# An antibody Fv against the acidic helical face of a carrier domain

The target is a carrier domain-containing protein from Myxococcota, and the sequence used here may be just one domain of it.

Target sequence: MDRTKLLVFFHAEASEIAERDLGHATEDTLIADLGLDSLSVLELVGSLERELALELPTEALDGVETIGQLFDVIEARAPHARAS

The binder is an antibody Fv.

Starting design: VH: DVQLQESGPSLVKPSQTLSLTCSVTGDSVTSGKWSWIRKFPGNRLEYMGYVDSDGDTRYNPSLKSRISITRDTSKNQYYLDLNSVTTEDTATYYCANLRRDYWGQGTLVTVSA VL: DIVLTQSPATLSVTPGNSVSLSCRASQSVGHSLHWYQQKSHESPRLLIKYALILDSGIPSRFSGSGSGTDFTLSINSVETEDFGMYFCQQRRVGRQTFGGGTKLEIK

Backbone model:
Amino acid sequence: MDRTKLLVFFHAEASEIAERDLGHATEDTLIADLGLDSLSVLELVGSLERELALELPTEALDGVETIGQLFDVIEARAPHARAS
Amino acid sequence: DVQLQESGPSLVKPSQTLSLTCSVTGDSVTSGKWSWIRKFPGNRLEYMGYVDSDGDTRYNPSLKSRISITRDTSKNQYYLDLNSVTTEDTATYYCANLRRDYWGQGTLVTVSA
Amino acid sequence: DIVLTQSPATLSVTPGNSVSLSCRASQSVGHSLHWYQQKSHESPRLLIKYALILDSGIPSRFSGSGSGTDFTLSINSVETEDFGMYFCQQRRVGRQTFGGGTKLEIK
Repeated sequence: MDRTKLLVFFHAEASEIAERDLGHATEDTLIADLGLDSLSVLELVGSLERELALELPTEALDGVETIGQLFDVIEARAPHARAS
Repeated sequence: DVQLQESGPSLVKPSQTLSLTCSVTGDSVTSGKWSWIRKFPGNRLEYMGYVDSDGDTRYNPSLKSRISITRDTSKNQYYLDLNSVTTEDTATYYCANLRRDYWGQGTLVTVSA
Repeated sequence: DIVLTQSPATLSVTPGNSVSLSCRASQSVGHSLHWYQQKSHESPRLLIKYALILDSGIPSRFSGSGSGTDFTLSINSVETEDFGMYFCQQRRVGRQTFGGGTKLEIK
């Protein structure tokens, strides 16, 4: 999944989990500014792991502040690219 | 491997309560949102509501005076109760977890005198 | 409630031809629009999630486009196994609704 579709997935999934419109978001957006509670963040990470067939353990997310930084971690951990 | 299976009566009389069970194997009802959806004759789908990981519910407003969705975490099951049914409640009922794309096979419930 | 209007109600197509199915929302759902297929006597099956993303295992002849209020499911070169009902679904703000469906049938 390319980063454009990954952003669509992330933003829409987060909005569905939070049950509200999160407004405009980009890769520069701070994840904390989305206002998700701890359980919502856990659910979002789980959804990303399932969608992308990869693991995102807590230590891999250390220092992640923006959506783009999260995507950098995802790309670094992705196996060979998966086309649908 | 995750499976959802609906069980309950296939025939219910008007004015009675329709009660269905969804048995979940391979995943826990304590995580995520667990829904009921129905399909009417004529192929229209209606989202009925869910129960979430905290046991909180959200219902379709058109049903909110008649619907109850509950769960039993020790049996890994969740339930639909629909009160005061009429023939317009005849439908195939599905349990589902939409976010994880889990669906039961559906069970037809006919409401008839 | 967010109303999803699907058109056409029935679409007749000869296998090998391409089709587009429309879903319009009464208010914006962003990308929170999903497409399901349901064949006779089967449970619904997810095809496209978040308007654009093909679900795992779904043939690449299916694609989705749109955002906000106007959405399209496209099927390039329809195959005989593609006939059945197609539903759009929105999940914005925790209240899920389905469109009325489009029946795809052999011409």

The site is mostly helical. The target's V8, F9 and A12 form a hydrophobic patch beside the acidic E13 and E16, and the adjoining loop presents E19 and D21. A second helical stretch contributes E43, R50 and E51.

Binder residues always carry VH or VL below, and residues without a prefix belong to the target. Numbering is sequential along each chain and follows no antibody scheme. All structures and effects on binding are computed, with no experiment behind them.

## The helical face and its glutamates

VH R99H with VL I53V is likely a major setback. In the starting design, VH R99 in CDR-H3 forms salt bridges with E13, E16 and E43, whereas the shorter, largely neutral histidine only grazes them. In CDR-L2, VL I53 packs against M1 and F9, and valine loses F9 while scarcely reaching M1. Either loss could account for the result, and the starting design stays.

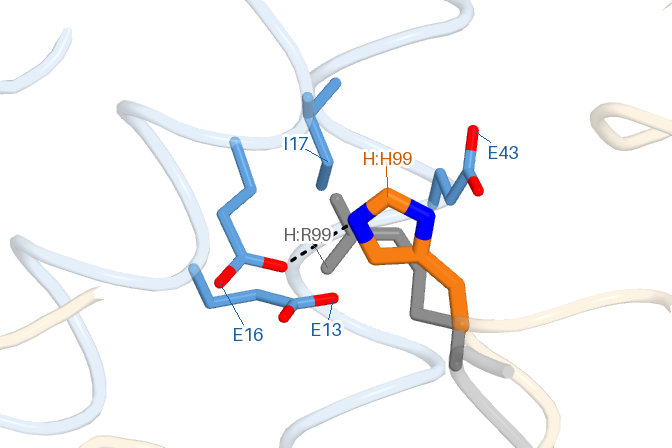
VH R99H is shown with E13, E16, I17 and E43, with the old side chain in gray, the new one in orange and target residues in blue. These views use one predicted model apiece and draw its polar contacts as dashes; the text follows the consensus of the predictions, so the two can differ.

When VL K49R/G94Y is introduced, the predicted complex is weaker than the starting one. Arginine at framework position VL 49 keeps the lysine's salt bridge to E51. In CDR-L3, VL Y94 packs on E19, which the glycine only brushed, and VH R99 picks up I17. The contacts look no poorer, so they do not explain the decline.

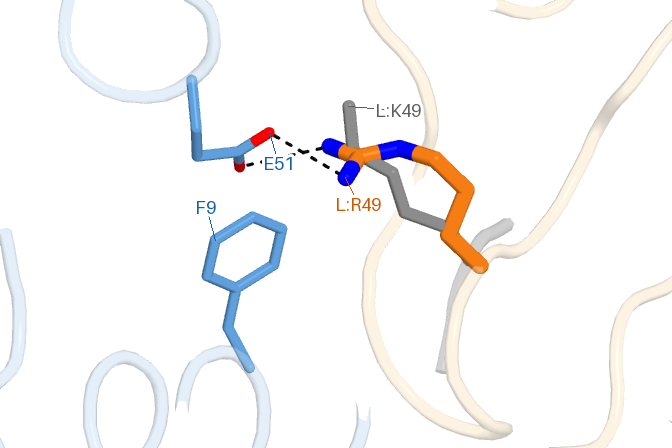
VL K49R is shown with the target's F9 and E51.

If the binder takes on VL Y50A/L54F, its engagement with the target will likely be severely impaired. The model cannot place this variant reliably, so there are no new contacts to read. In the starting design, VL Y50 lies across F9, A12, E13 and E16 and hydrogen-bonds to E13, while VL L54 has no stable contact. Removing the tyrosine ring is the natural suspect, though the phenylalanine could also disturb CDR-L2.

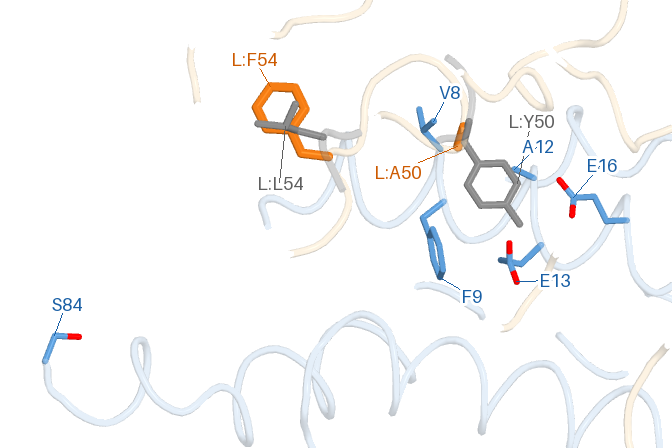
VL Y50A/L54F is shown with target residues including V8, F9, A12, E13 and E16.

Once VL S32G/I53Y is made, the modelled interaction is undermined. Glycine in CDR-L1 gives up the serine's hydrogen bond and packing with E16. VL Y53 keeps F9, packs on K5 and hydrogen-bonds to its backbone, but it leaves M1, and the neighboring VL L52 comes off V8. The new contacts apparently fail to repay these losses, and the starting design remains the best so far.

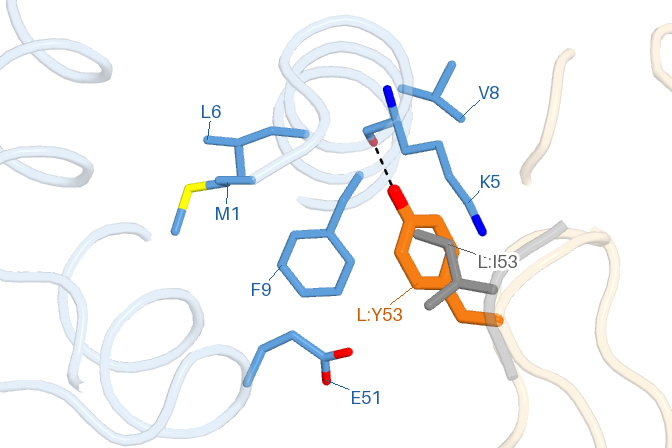
VL I53Y is shown with M1, K5, L6, V8, F9 and E51.

## Around E16 and the acidic loop

For VH R58H/VL G94Y, the model expects binding to fall. VH R58 in CDR-H2 makes a salt bridge with E19, and histidine has no lasting contact there. This time VL Y94 only skims E19, much as glycine did. The lost charge pair is a plausible cause, but VL G94Y has now appeared in two weaker variants and may bear a cost of its own.

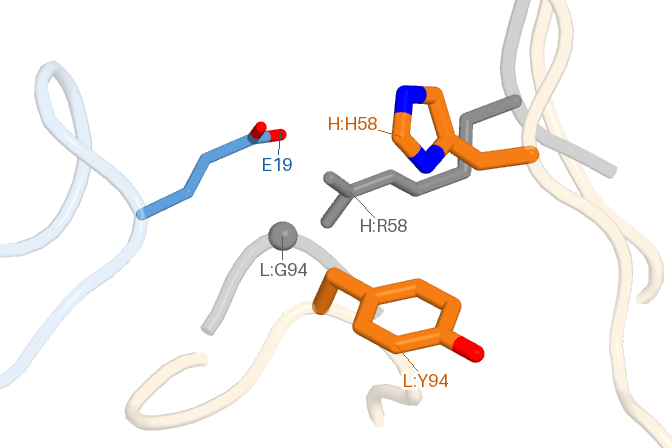
VH R58H and VL G94Y are shown with the target's E19.

What VL S32Q/V93G produces is tighter predicted binding. Glutamine still packs on E16, although the serine's hydrogen bond is gone, so that bond seems dispensable. VL V93 made only glancing contact with E19 and R20, and glycine just brushes E19. A longer side chain may fit better at VL 32, or glycine may relax CDR-L3, but the contacts do not settle it. Both replacements are carried forward in the new best design so far.

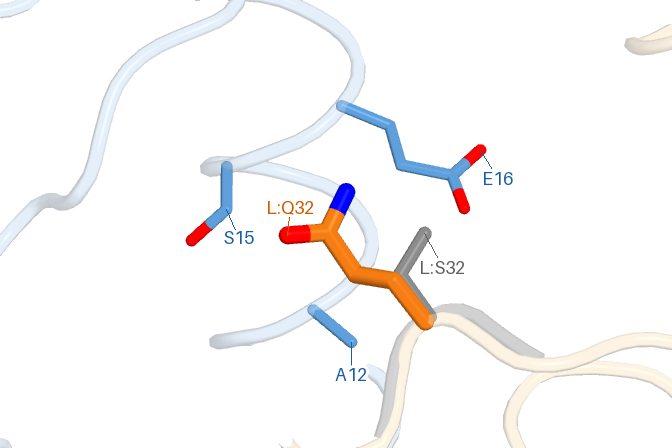
VL S32Q is shown with A12, S15 and E16.

VH S53T with VL Q32L is likely a wash. Neither serine nor threonine at VH 53 holds a contact with the target. Leucine at VL 32 packs on A12 where glutamine packed on E16, which suggests that this position, at the border of hydrophobic and acidic surface, can use either. The best design so far keeps VH S53 and VL Q32.

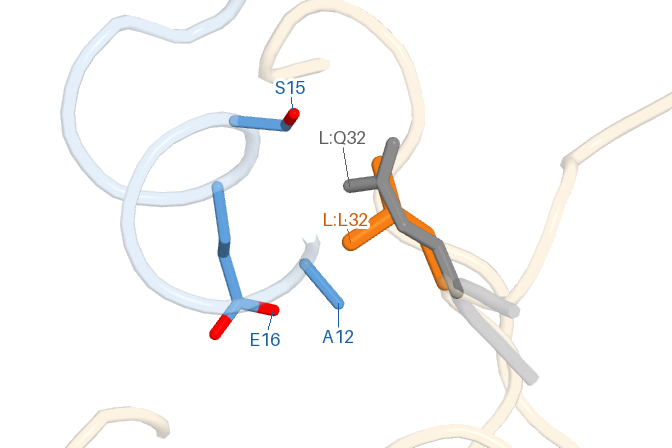
VL Q32L is shown with A12, S15 and E16.

When VH R58N/VL H34R is introduced, the computed complex is weaker. In the best design so far, VH R58 is only just in touch with E19, so asparagine has little direct contact to lose. VL H34 hydrogen-bonds to E16, but arginine hardly meets that residue despite its complementary charge, perhaps because it is too long for the space.

The changes spread further: VL Q32 gains a hydrogen bond to the A12 backbone, VH Y50 loses its bond to E19, and VH R99 and VH R100 draw away from R50. Neither replacement is kept.

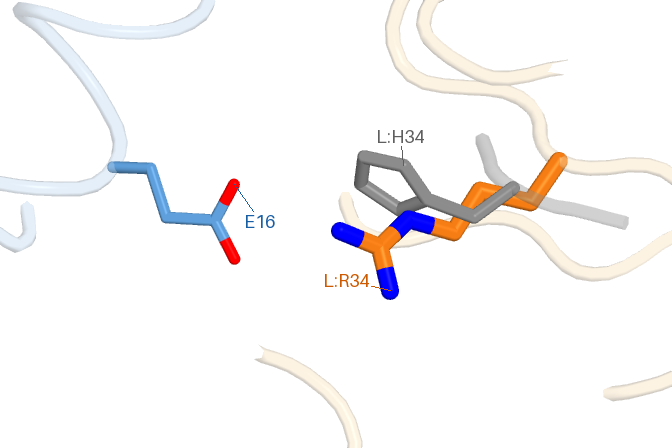
VL H34R is shown with the target's E16.

If the binder takes on VL G30K/R92Y, its engagement will likely be enhanced. VL R92 had supplied the salt bridge to D21. Now VL K30 supplies it from CDR-L1, where glycine had no steady contact, while VL Y92 packs on D21 and hydrogen-bonds to it. VL Q32 also gains packing on A12. The benefit probably comes from surrounding the aspartate more fully while keeping a positive partner for it, though the two replacements cannot be credited separately. This variant becomes the best design so far.

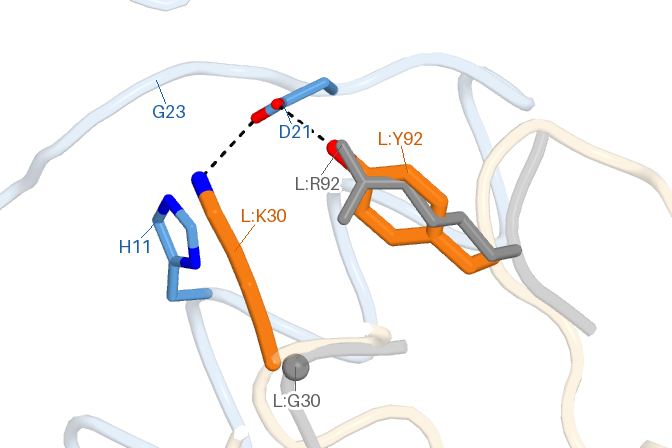
VL R92Y and VL G30K are shown with H11, D21 and G23.

## CDR-H2 and the edges of the site

Once VH Y50F/VL G94T is made, the predicted interaction is weakened. Phenylalanine lacks the hydroxyl that bonded to E19 and now only skirts it, while threonine at VL 94 loses even the glycine's faint contact. The missing hydrogen bond is one candidate, but this variant also replaces VL G94, whose backbone freedom may matter to CDR-L3. The pair is dropped.

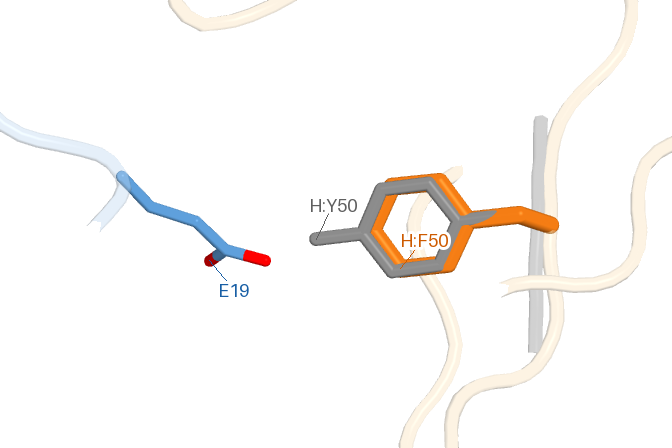
VH Y50F is shown with the target's E19.

For VH Y50N/S53I with VL L52V, the model expects binding to rise. Asparagine also gives up the hydrogen bond to E19, so that bond is not essential and is a doubtful explanation for the previous result. VH I53 comes lightly against L39 and E43, where serine had no stable contact. VL V52 only grazes K5 and V8, whereas leucine packed on V8, and VL Q32 loses its packing on A12. These mostly thinner contacts do not account for the gain. All three replacements go into the new best design so far.

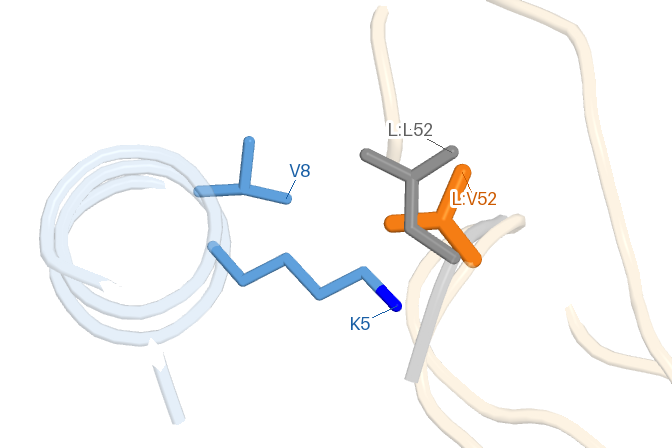
VL L52V is shown with K5 and V8.

## The central helix and the rim at R50

What VH R100K with VL R91Y produces is much weaker predicted binding. VH R100 packs on R50 despite their like charges, and lysine abandons that contact. VL Y91 still packs on E16 but cannot replace the arginine's salt bridge, and VH R99 loses its bridge to E43 as well. Stripping charge partners from these glutamates is the likeliest cost, though either replacement may contribute. The best design so far is unchanged.

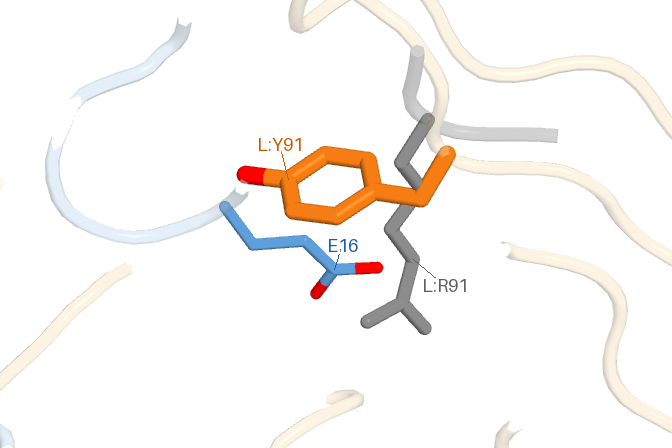
VL R91Y is shown with the target's E16.

VL Y50K/Y92W is likely a large step backward. VL K50 still packs on F9, A12 and E13, and it exchanges the tyrosine's hydrogen bonds to E13 and E16 for salt bridges. Tryptophan keeps the packing on D21 but loses the hydrogen bond, while VL Q32 regains A12. The added charge pairs do not rescue the variant, perhaps because a flexible lysine covers the patch less well than a ring and is costly to bury. The change at D21 may share the blame.

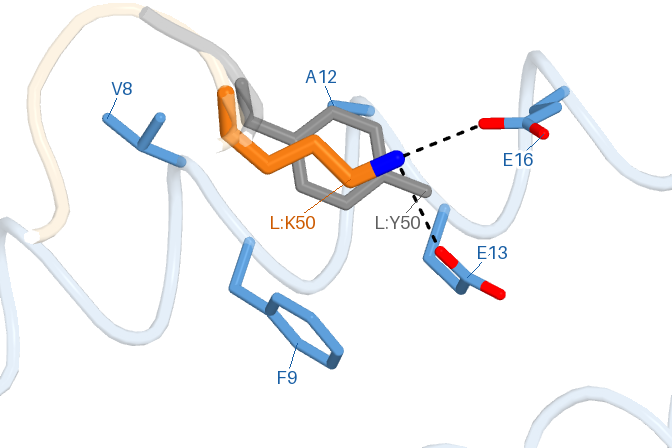
VL Y50K is shown with V8, F9, A12, E13 and E16.

When VL I53N/G94P is introduced, the complex is predicted to be far weaker. No dependable binding geometry emerges, so any explanation rests on the old contacts. Asparagine puts a polar group where isoleucine packed on M1 and F9, and proline restricts the backbone where glycine lay lightly against E19. Either could be disruptive, and neither is retained.

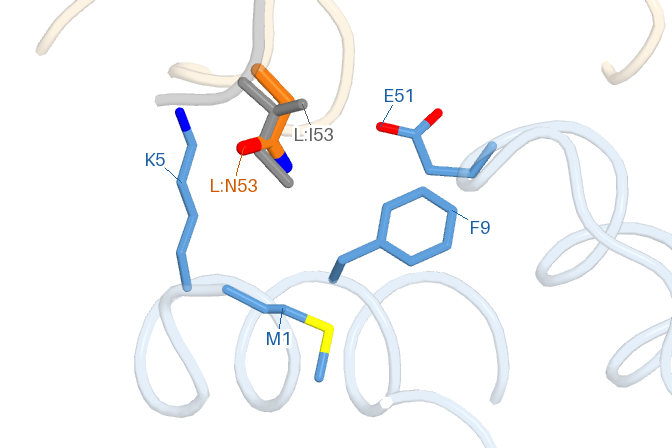
VL I53N is shown with M1, K5, F9 and E51.

If the binder takes on VH R100E with VL Y50E, its engagement will likely be badly impaired. VH E100 turns the like-charge encounter with R50 into a salt bridge, VH R99 gains a bridge to E16, and VL Q32 packs on A12. However, VL E50, while still lying on F9, A12 and E13, sets a carboxylate beside E13 and E16 where tyrosine made hydrogen bonds. That repulsion and the loss of the ring probably dominate, leaving the value of VH R100E alone unknown.

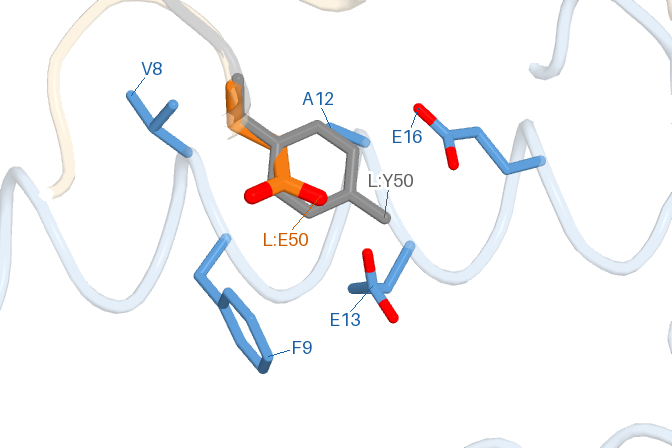
VL Y50E is shown with V8, F9, A12, E13 and E16.

## What the target wants

The best design overall combines VH Y50N/S53I with VL G30K/S32Q/L52V/R92Y/V93G. Its predicted binding is far better than that of the starting design, and its interface is modelled with confidence.

Final design: VH: DVQLQESGPSLVKPSQTLSLTCSVTGDSVTSGKWSWIRKFPGNRLEYMGNVDIDGDTRYNPSLKSRISITRDTSKNQYYLDLNSVTTEDTATYYCANLRRDYWGQGTLVTVSA VL: DIVLTQSPATLSVTPGNSVSLSCRASQSVKHQLHWYQQKSHESPRLLIKYAVILDSGIPSRFSGSGSGTDFTLSINSVETEDFGMYFCQQRYGGRQTFGGGTKLEIK

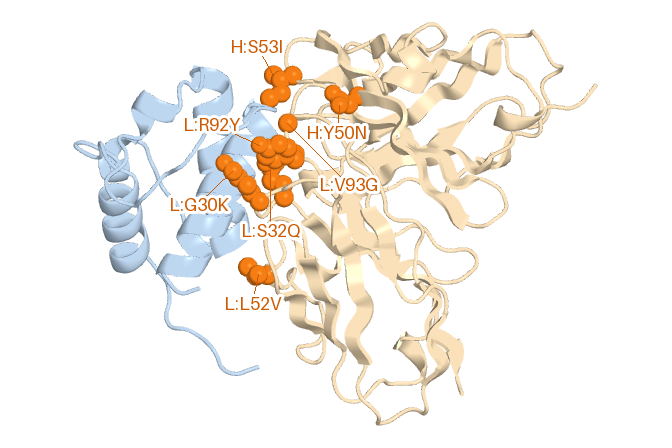
The whole final complex is shown with the target in pale blue, the binder in pale orange and the side chains that differ from the start as orange spheres.

Because replacements always came in groups, the preferences at individual positions are inferences. At the center, the predictions favor tyrosine at VL 50, whose ring covers F9 and A12 while its hydroxyl bonds to E13 and E16. Variants with alanine, lysine or glutamate there all fare much worse. Beside it, they favor the hydrophobic VL I53 on M1 and F9.

Around the glutamates, the model prefers long, positive side chains at VH R99, for E13 and E43, and VL R91, for E16. The compact VL H34 adds a hydrogen bond to E16, and VL K49 pairs with E51. D21 is best served by VL K30 and VL Y92 together, and VL 32 accepts glutamine or leucine. VH R58 is worth keeping opposite E19, whereas the hydrogen bond from VH Y50 can be spared.

The predictions argue against removing those arginines, putting an acid beside E13 and E16, or replacing VL G94, where every alternative came in a weaker variant. They also caution against adding charge on complementarity alone, since the favored designs pair the target's acids while keeping its hydrophobic patch well covered.